A binder for the delta subunit of ATP synthase from Spirochaetota faces a broad patch of aliphatic and aromatic side chains, spread over helices, strands and loops and interspersed with charges. The chemical problem is to cover the greasy surface while leaving polar groups with partners or access to water.

Target sequence: MKKLLDNYSKALLEIAVEENSLSEILSTAEAFIEKIFDEENTFFFSLSRSEQKEIIQKSNLPFVFESLILEILNNGRIAFLKQILEDFIEKAFSSLGKESAELILSKEENPLWIQEIIGLFSKRLNKELKVKIKIDPEIIGGFVFYHKGYEYNLSISHYLRKLSEQVYEYTS

The starting design is a helical minibinder of 76 residues: DEDDEDDEDKAKRMKEAIRLLKKAKENGNDKEILEAFGAVAAVNGDEEIKLFEKLLKDPNDLEAFKELIEAAFDYQ

Computed backbone of the complex, before any changes:
Amino acid sequence: MKKLLDNYSKALLEIAVEENSLSEILSTAEAFIEKIFDEENTFFFSLSRSEQKEIIQKSNLPFVFESLILEILNNGRIAFLKQILEDFIEKAFSSLGKESAELILSKEENPLWIQEIIGLFSKRLNKELKVKIKIDPEIIGGFVFYHKGYEYNLSISHYLRKLSEQVYEYTS
Amino acid sequence: DEDDEDDEDKAKRMKEAIRLLKKAKENGNDKEILEAFGAVAAVNGDEEIKLFEKLLKDPNDLEAFKELIEAAFDYQ
């Protein structure tokens, strides 16, 4: 299964690189995931194959991308589409010298400040980053940053949990 | 009072300060959160807690945030 999913994503990457369209195909894949896997994505997967095909063809997609999605559909593998596209996106970022990350903050911040913070992470890692921002008030303050499977947690809630463990040891 | 600085008293003060901070967070009151965090800082004044205080007072304090980033990667 993993090798099969890898074959689809690798094929899309190779073709996109050969046609000098990698940035366009990457942007298409990102937009397509957001369209199909929103809160109503269960609707798409409940449709018939014919109905799914119609939606794909009406989405005005680049030929290479559409052709791959239709092949996945015709081979009965549409259930893995999200995983295939996510794997492609990671490969595409790596090919372009970019890396994905996630940054969790306690509240919404102005976009200019967010750009500056992303720049600080990029400089520290010496990599161009595509960062997904999430808001989680439970961290109270600070941040949680995920990159390449590592968690960097400098949140107030995490710090308090560490302190609570120390206090428990003293009060036995 | 400074008399209460033995390890057990510090632990009791810290436990109470953390409880108040969690309650202030539940109330959503920024002034209460800052005051409660000040009580935490009074018991344990390490550099990270000072950075958190700065960020609670000014969430856009870029220098304080940068120092937190450096701390995150230095201890990994």

Every structure and binding effect here is computed, however believable, and none has been measured. Each round swaps binder residues in the best design so far and is judged against it. Swaps carry forward only where stated.

## Round 1: D46F, N60I

Loop residue D46 hydrogen-bonds to target Y159, and N60 rests against target W113. Replacing both is predicted to weaken binding. F46 touches target Y159 and L163, and I60 meets E109 and W113, but the added greasy contact may not repay the lost hydrogen bond.

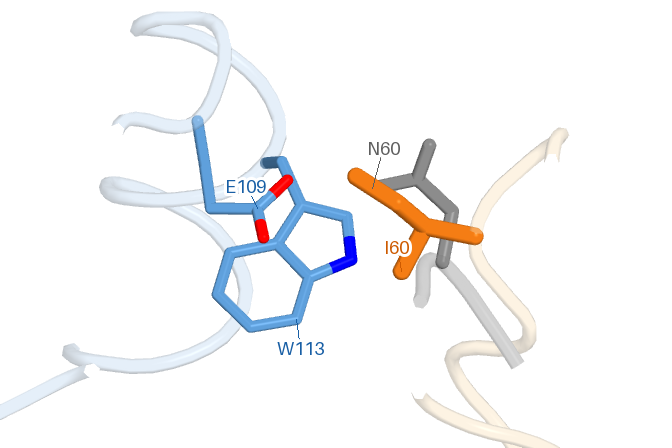
N60I beside target E109 and W113, with the old side chain gray, the new one orange and target residues blue. Dashes in these pictures mark polar contacts in a single prediction; the discussion ignores those that don't recur across predictions.

## Round 2: D7R, K66E

D7 grazes target Y170, while K66 lies against target L120. Predicted binding is essentially unchanged. R7 finds no lasting partner; E66 keeps L120 and forms a salt bridge with target K123. Exposed ion pairs often gain little, since water already solvates both charges.

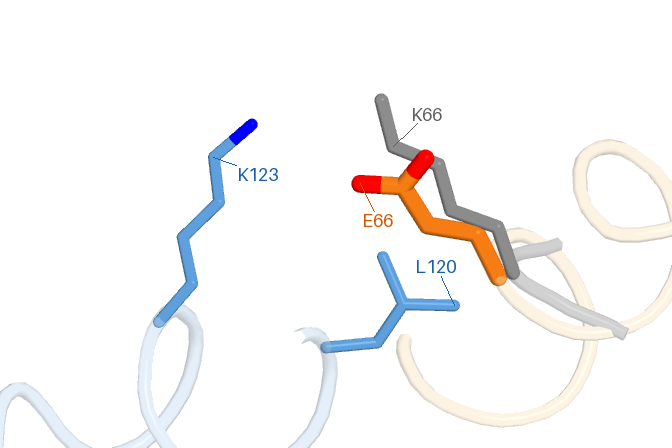
K66E with target L120 and K123.

## Round 3: L21I, N44Q, F65S

L21 touches target L160, N44 skims Y159 and L163, and F65 sits among L105, W113, I117 and F143. The calculation favors these swaps, and all carry forward. I21 keeps target L160, Q44 meets L163, and S65 hydrogen-bonds to W113 while retaining F143. A smaller residue at 65 may let helix 4 settle closer, though no swap is isolated.

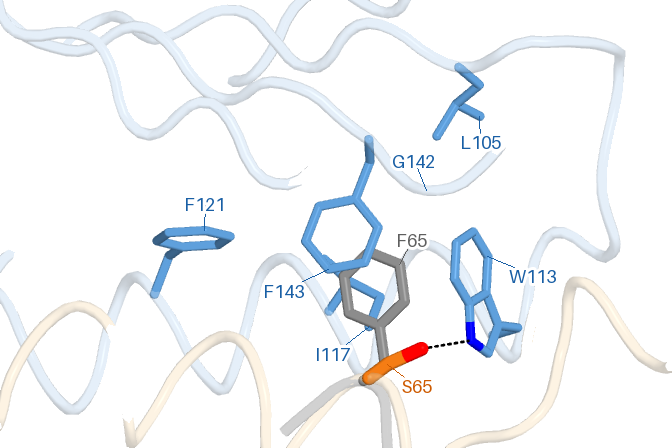
F65S amid target L105, W113, I117 and F143.

## Round 4: E48P, L62V, I69V

E48 contacts target Y159, L62 touches E116, and I69 nestles among I117, L120, F121 and F143. The combination is predicted to weaken binding greatly. The new residues keep the same partners, so their contacts do not explain it. Proline may disturb helix 3, and the shorter valines may fit more loosely.

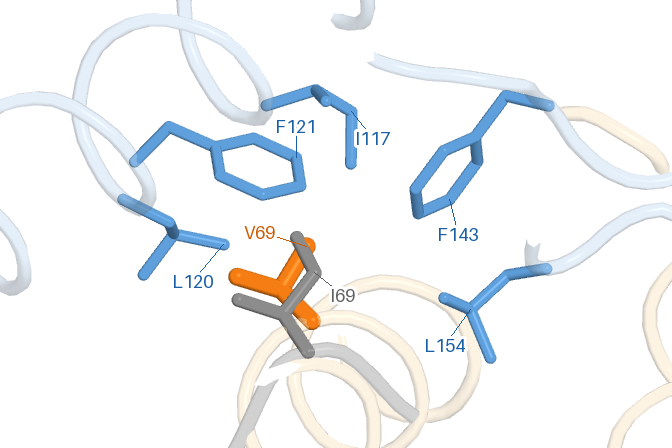
I69V among target I117, L120, F121 and F143.

## Round 5: F52K, F73V, D74N

F52 covers target L154, S155, I156 and Y159; F73 meets F121, R124, L125 and Y152; D74 pairs with R124. This set is strongly disfavored by the calculation, which cannot place the binder reliably. Removing both aromatic rings and a salt bridge plausibly strips away too much support.

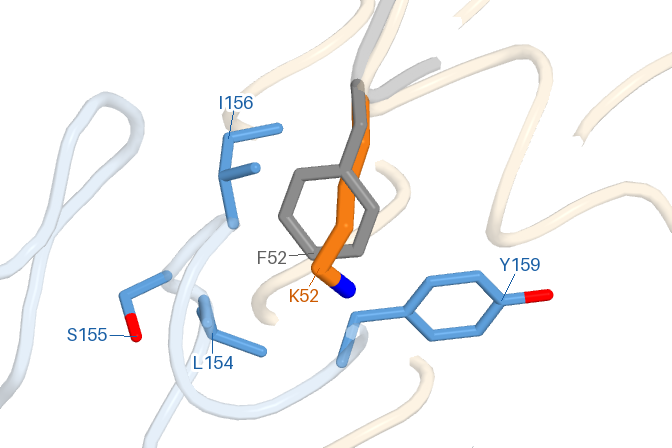
F52K with target L154, S155, I156 and Y159.

## Round 6: I18L, K25E

In helix 1, I18 touches target L163 and S164, while K25 contacts I140 and forms a salt bridge with E138. Together the swaps are predicted to strengthen binding, and both are kept. L18 retains target S164, E25 lies against L160, and binder K10 and M14 reach target Y170. A better seating of the helix may outweigh the lost bridge.

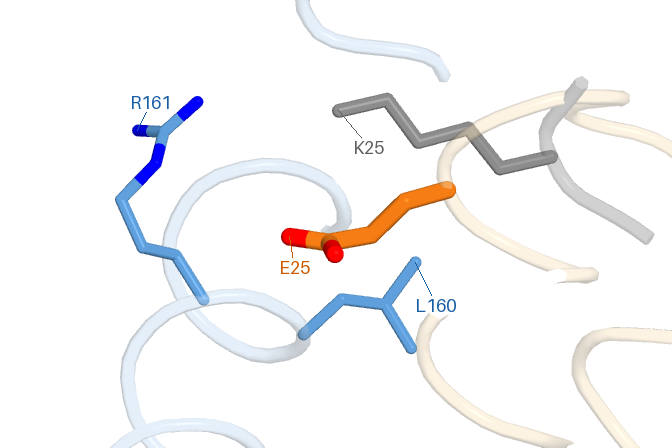
K25E near target L160 and R161, with the old binder laid onto the new pose.

## Round 7: K15Q, D46S, L62E

K15 touches target T171, D46 currently has no stable partner, and L62 lies against target W113 and E116. Predicted binding weakens sharply. Q15 loses its contact, S46 hydrogen-bonds to target Y159, and E62 gives up W113 while sitting close to E116. Repulsion between those acids is a likely contributor.

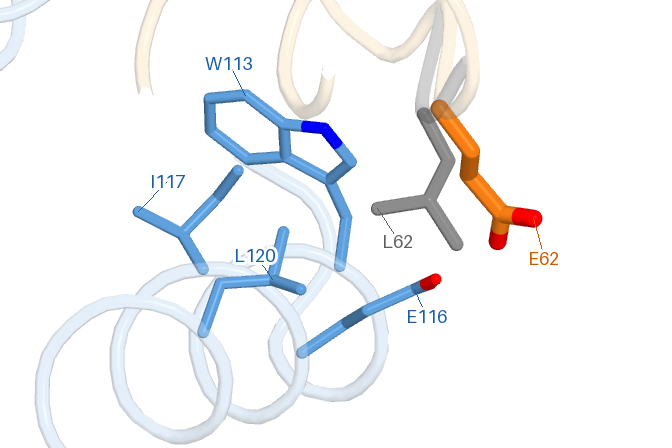
L62E near target W113 and E116.

## Round 8: F52Y, S65F, F73Y

F52 meets target L154 and Y159, S65 touches F143, and F73 contacts F121, R124, L125 and Y152. The calculation disfavors the trio. Y52 adds target S155 and I156, F65 spreads over L105, W113 and I117, and Y73 hydrogen-bonds to H147 but leaves F121. The extra bulk may shift helix 4; more contacts need not mean a better fit.

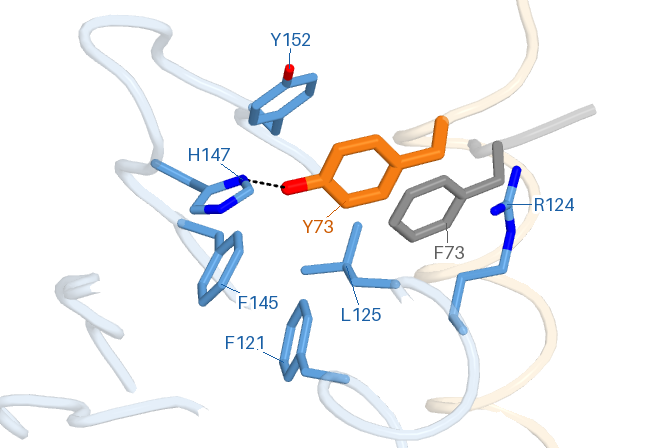
F73Y with target F121, R124, L125, H147 and Y152.

## Round 9: F37L, N60H, E70D

F37 spans target Y159 and L163, N60 hydrogen-bonds to E109 beside W113, and E70 pairs with R124. These swaps are predicted to weaken binding. H60 and D70 preserve the polar links, but L37 loses target L163 and D70 lies less closely along R124. Reduced reach may be the cost.

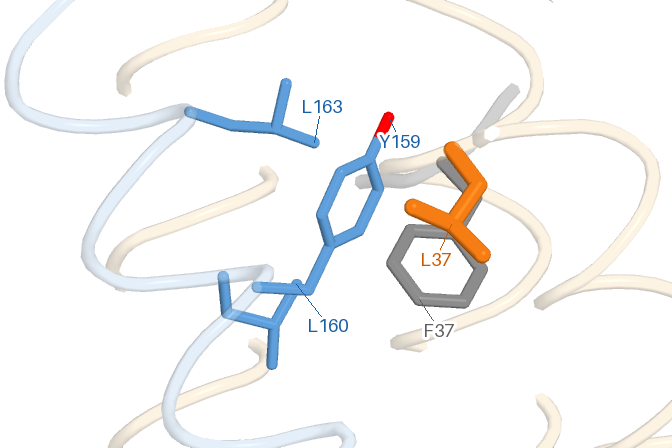
F37L beside target Y159, L160 and L163.

## Round 10: V40M, F52L

V40 touches target L163, and F52 rests on L154 and Y159. The resulting design is disfavored by the calculation. M40 keeps target L163, while L52 trades L154 for I156, and several helix 1 contacts disappear. Leucine may be a poor substitute for a flat ring here, though methionine could also be responsible.

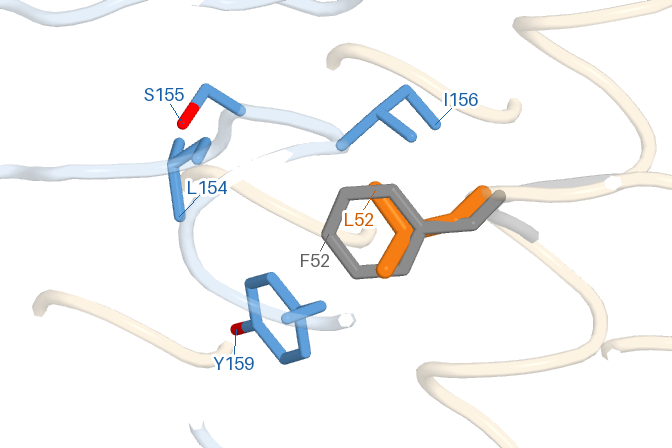
F52L with target L154, I156 and Y159.

## Round 11: M14A, F52Y

M14 contacts target V167 and Y170; F52 again starts against L154 and Y159. The pair is predicted to strengthen binding and joins the best design so far. Y52 hydrogen-bonds to the backbone of target L154 and adds I156. A14 meets target Y170 and T171, apparently making room for binder V40 and V43 to reach V167. F52Y also appeared in round 8, so its effect may depend on the accompanying swaps.

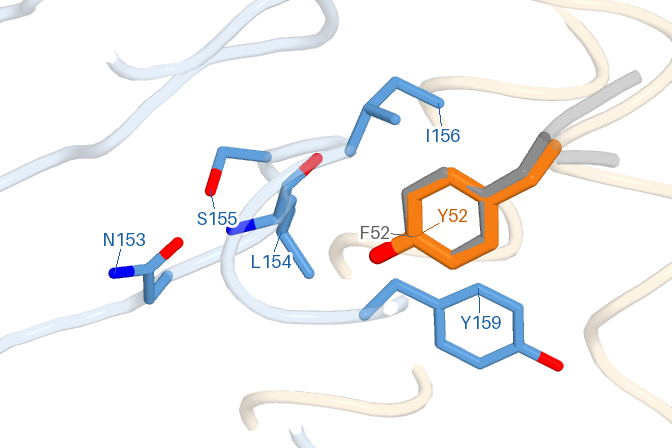
F52Y beside target L154, I156 and Y159.

## Round 12: E2F, N60H

E2 has no persistent partner, whereas N60 hydrogen-bonds to target E109 and touches W113. The calculation is indifferent. F2 stays off the target, and H60 reproduces the asparagine's contacts. That tolerance suggests round 9 suffered from its other swaps.

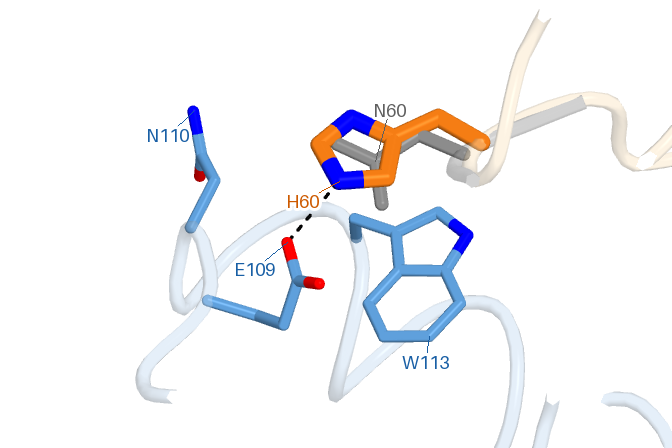
N60H with target E109 and W113.

## Round 13: L62F, E70R

L62 touches target W113 and E116, and E70 forms a salt bridge with R124. Predicted binding holds about level. F62 exchanges target W113 for L120, while R70 touches R124 without a bridge. That ion pair may be dispensable, unless the phenylalanine offsets its loss.

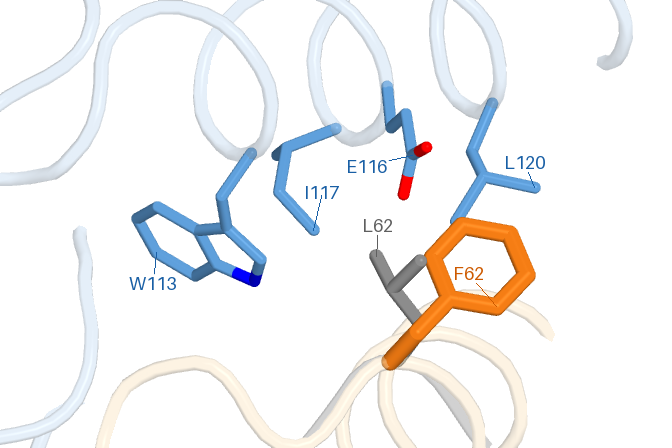
L62F near target W113, E116 and L120.

## Round 14: S65V, F73K

S65 meets target F143, and F73 sits among F121, R124, L125 and Y152. Changing both is predicted to weaken binding. V65 adds target I117, but K73 leaves its pocket and only brushes E151. A charged chain probably cannot replace the ring's hydrophobic cover.

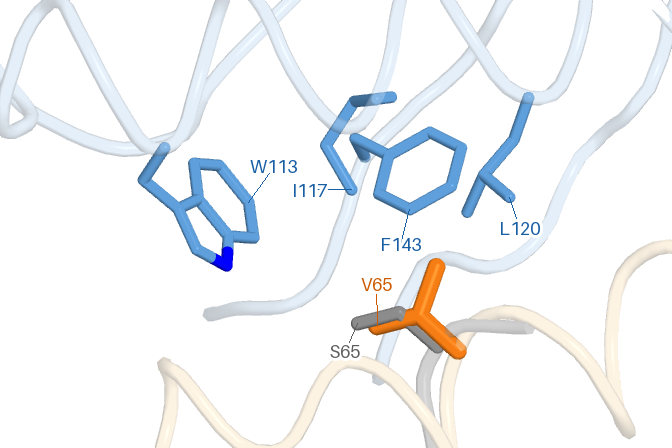
S65V with target I117 and F143.

## Round 15: E25R, E48Y

E25 lies against target L160; E48 touches Y159 and pairs with K162. The calculation shows no clear preference. R25 keeps target L160 but approaches the like-charged R161, and Y48 keeps Y159 without the salt bridge. Charge seems to matter little at these positions, perhaps because water screens it.

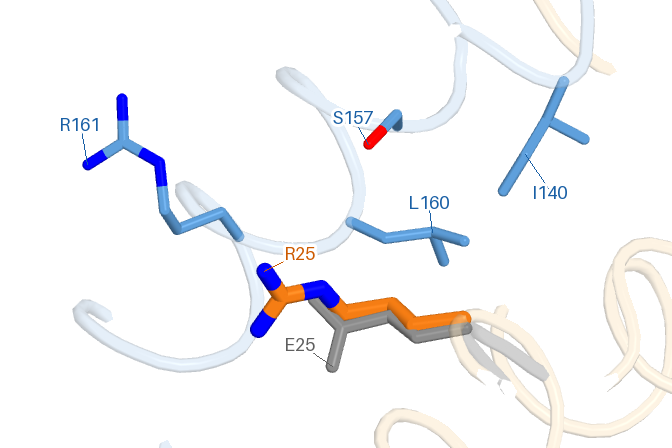
E25R near target L160 and R161.

## Round 16: L68F, F73L, Q76N

L68 touches target L154, Q76 touches Y152, and F73 occupies its pocket beside F121 and L125. The calculation disfavors these swaps. F68 gains target F143, but L73 loses L125, N76 falls away, and binder Y52 and I69 no longer lie against target L154. The new ring may crowd its neighbors while leucine underfills the pocket.

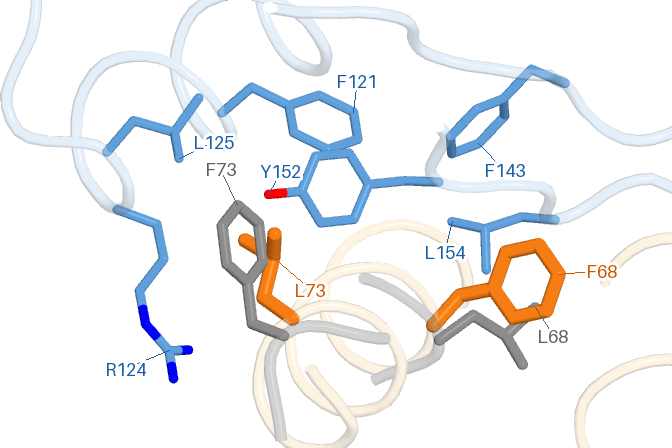
F73L and L68F with target F121, L125, F143, Y152 and L154.

## Round 17: K10F, D61N

K10 lies along target Y170, and D61 only skims W113. Predicted binding hardly moves. F10 and N61 make just glancing contact with those same partners, suggesting that both positions are peripheral.

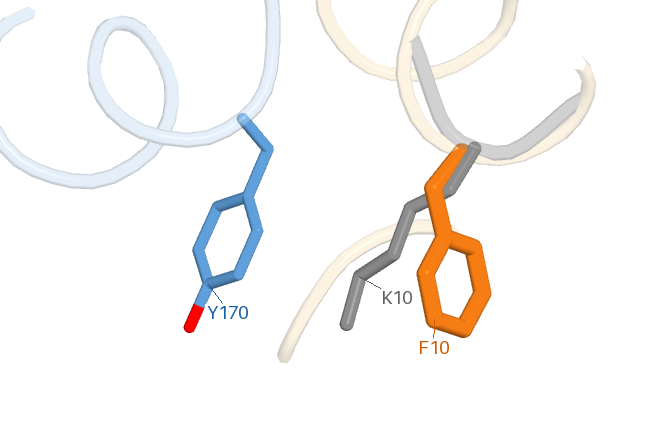
K10F beside target Y170.

## What this target wants

The best design overall comes from round 11 and carries M14A, I18L, L21I, K25E, N44Q, F52Y and F65S. It is predicted to bind far more strongly than the start, with a confidently modelled interface.

Final sequence: DEDDEDDEDKAKRAKEALRLIKKAEENGNDKEILEAFGAVAAVQGDEEIKLYEKLLKDPNDLEASKELIEAAFDYQ

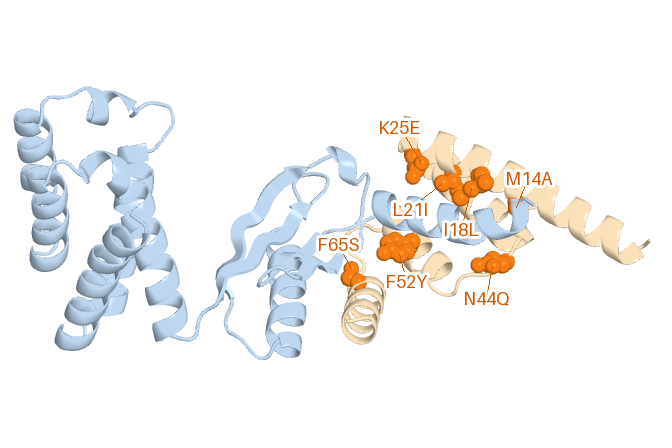
The final complex, with the target pale blue, the binder pale orange and side chains that differ from the start as orange spheres.

The predictions favor hydrophobic cover in two regions, although grouped swaps leave individual credit uncertain. Along the target helix from I156 to T171, they favor binder aromatics F37 and Y52, aliphatic L18, I21 and V40, and a small residue at 14. The hydroxyl of binder Y52 can also reach the target backbone at L154.

Around target F121, F143 and Y152, they favor binder I69 and F73, with a small serine at 65. Every design that replaced F73 fared worse, even with tyrosine. At the rim, binder D46 hydrogen-bonds to target Y159, position 60 accepts asparagine or histidine beside target E109, and binder D74 pairs with target R124. Charges at binder 25, 48, 66 and 70 appear more negotiable.

The calculations argue against an acid at binder 62 beside target E116, proline within helix 3, smaller side chains at 37, 52 or 69, and extra bulk at 65 or 68.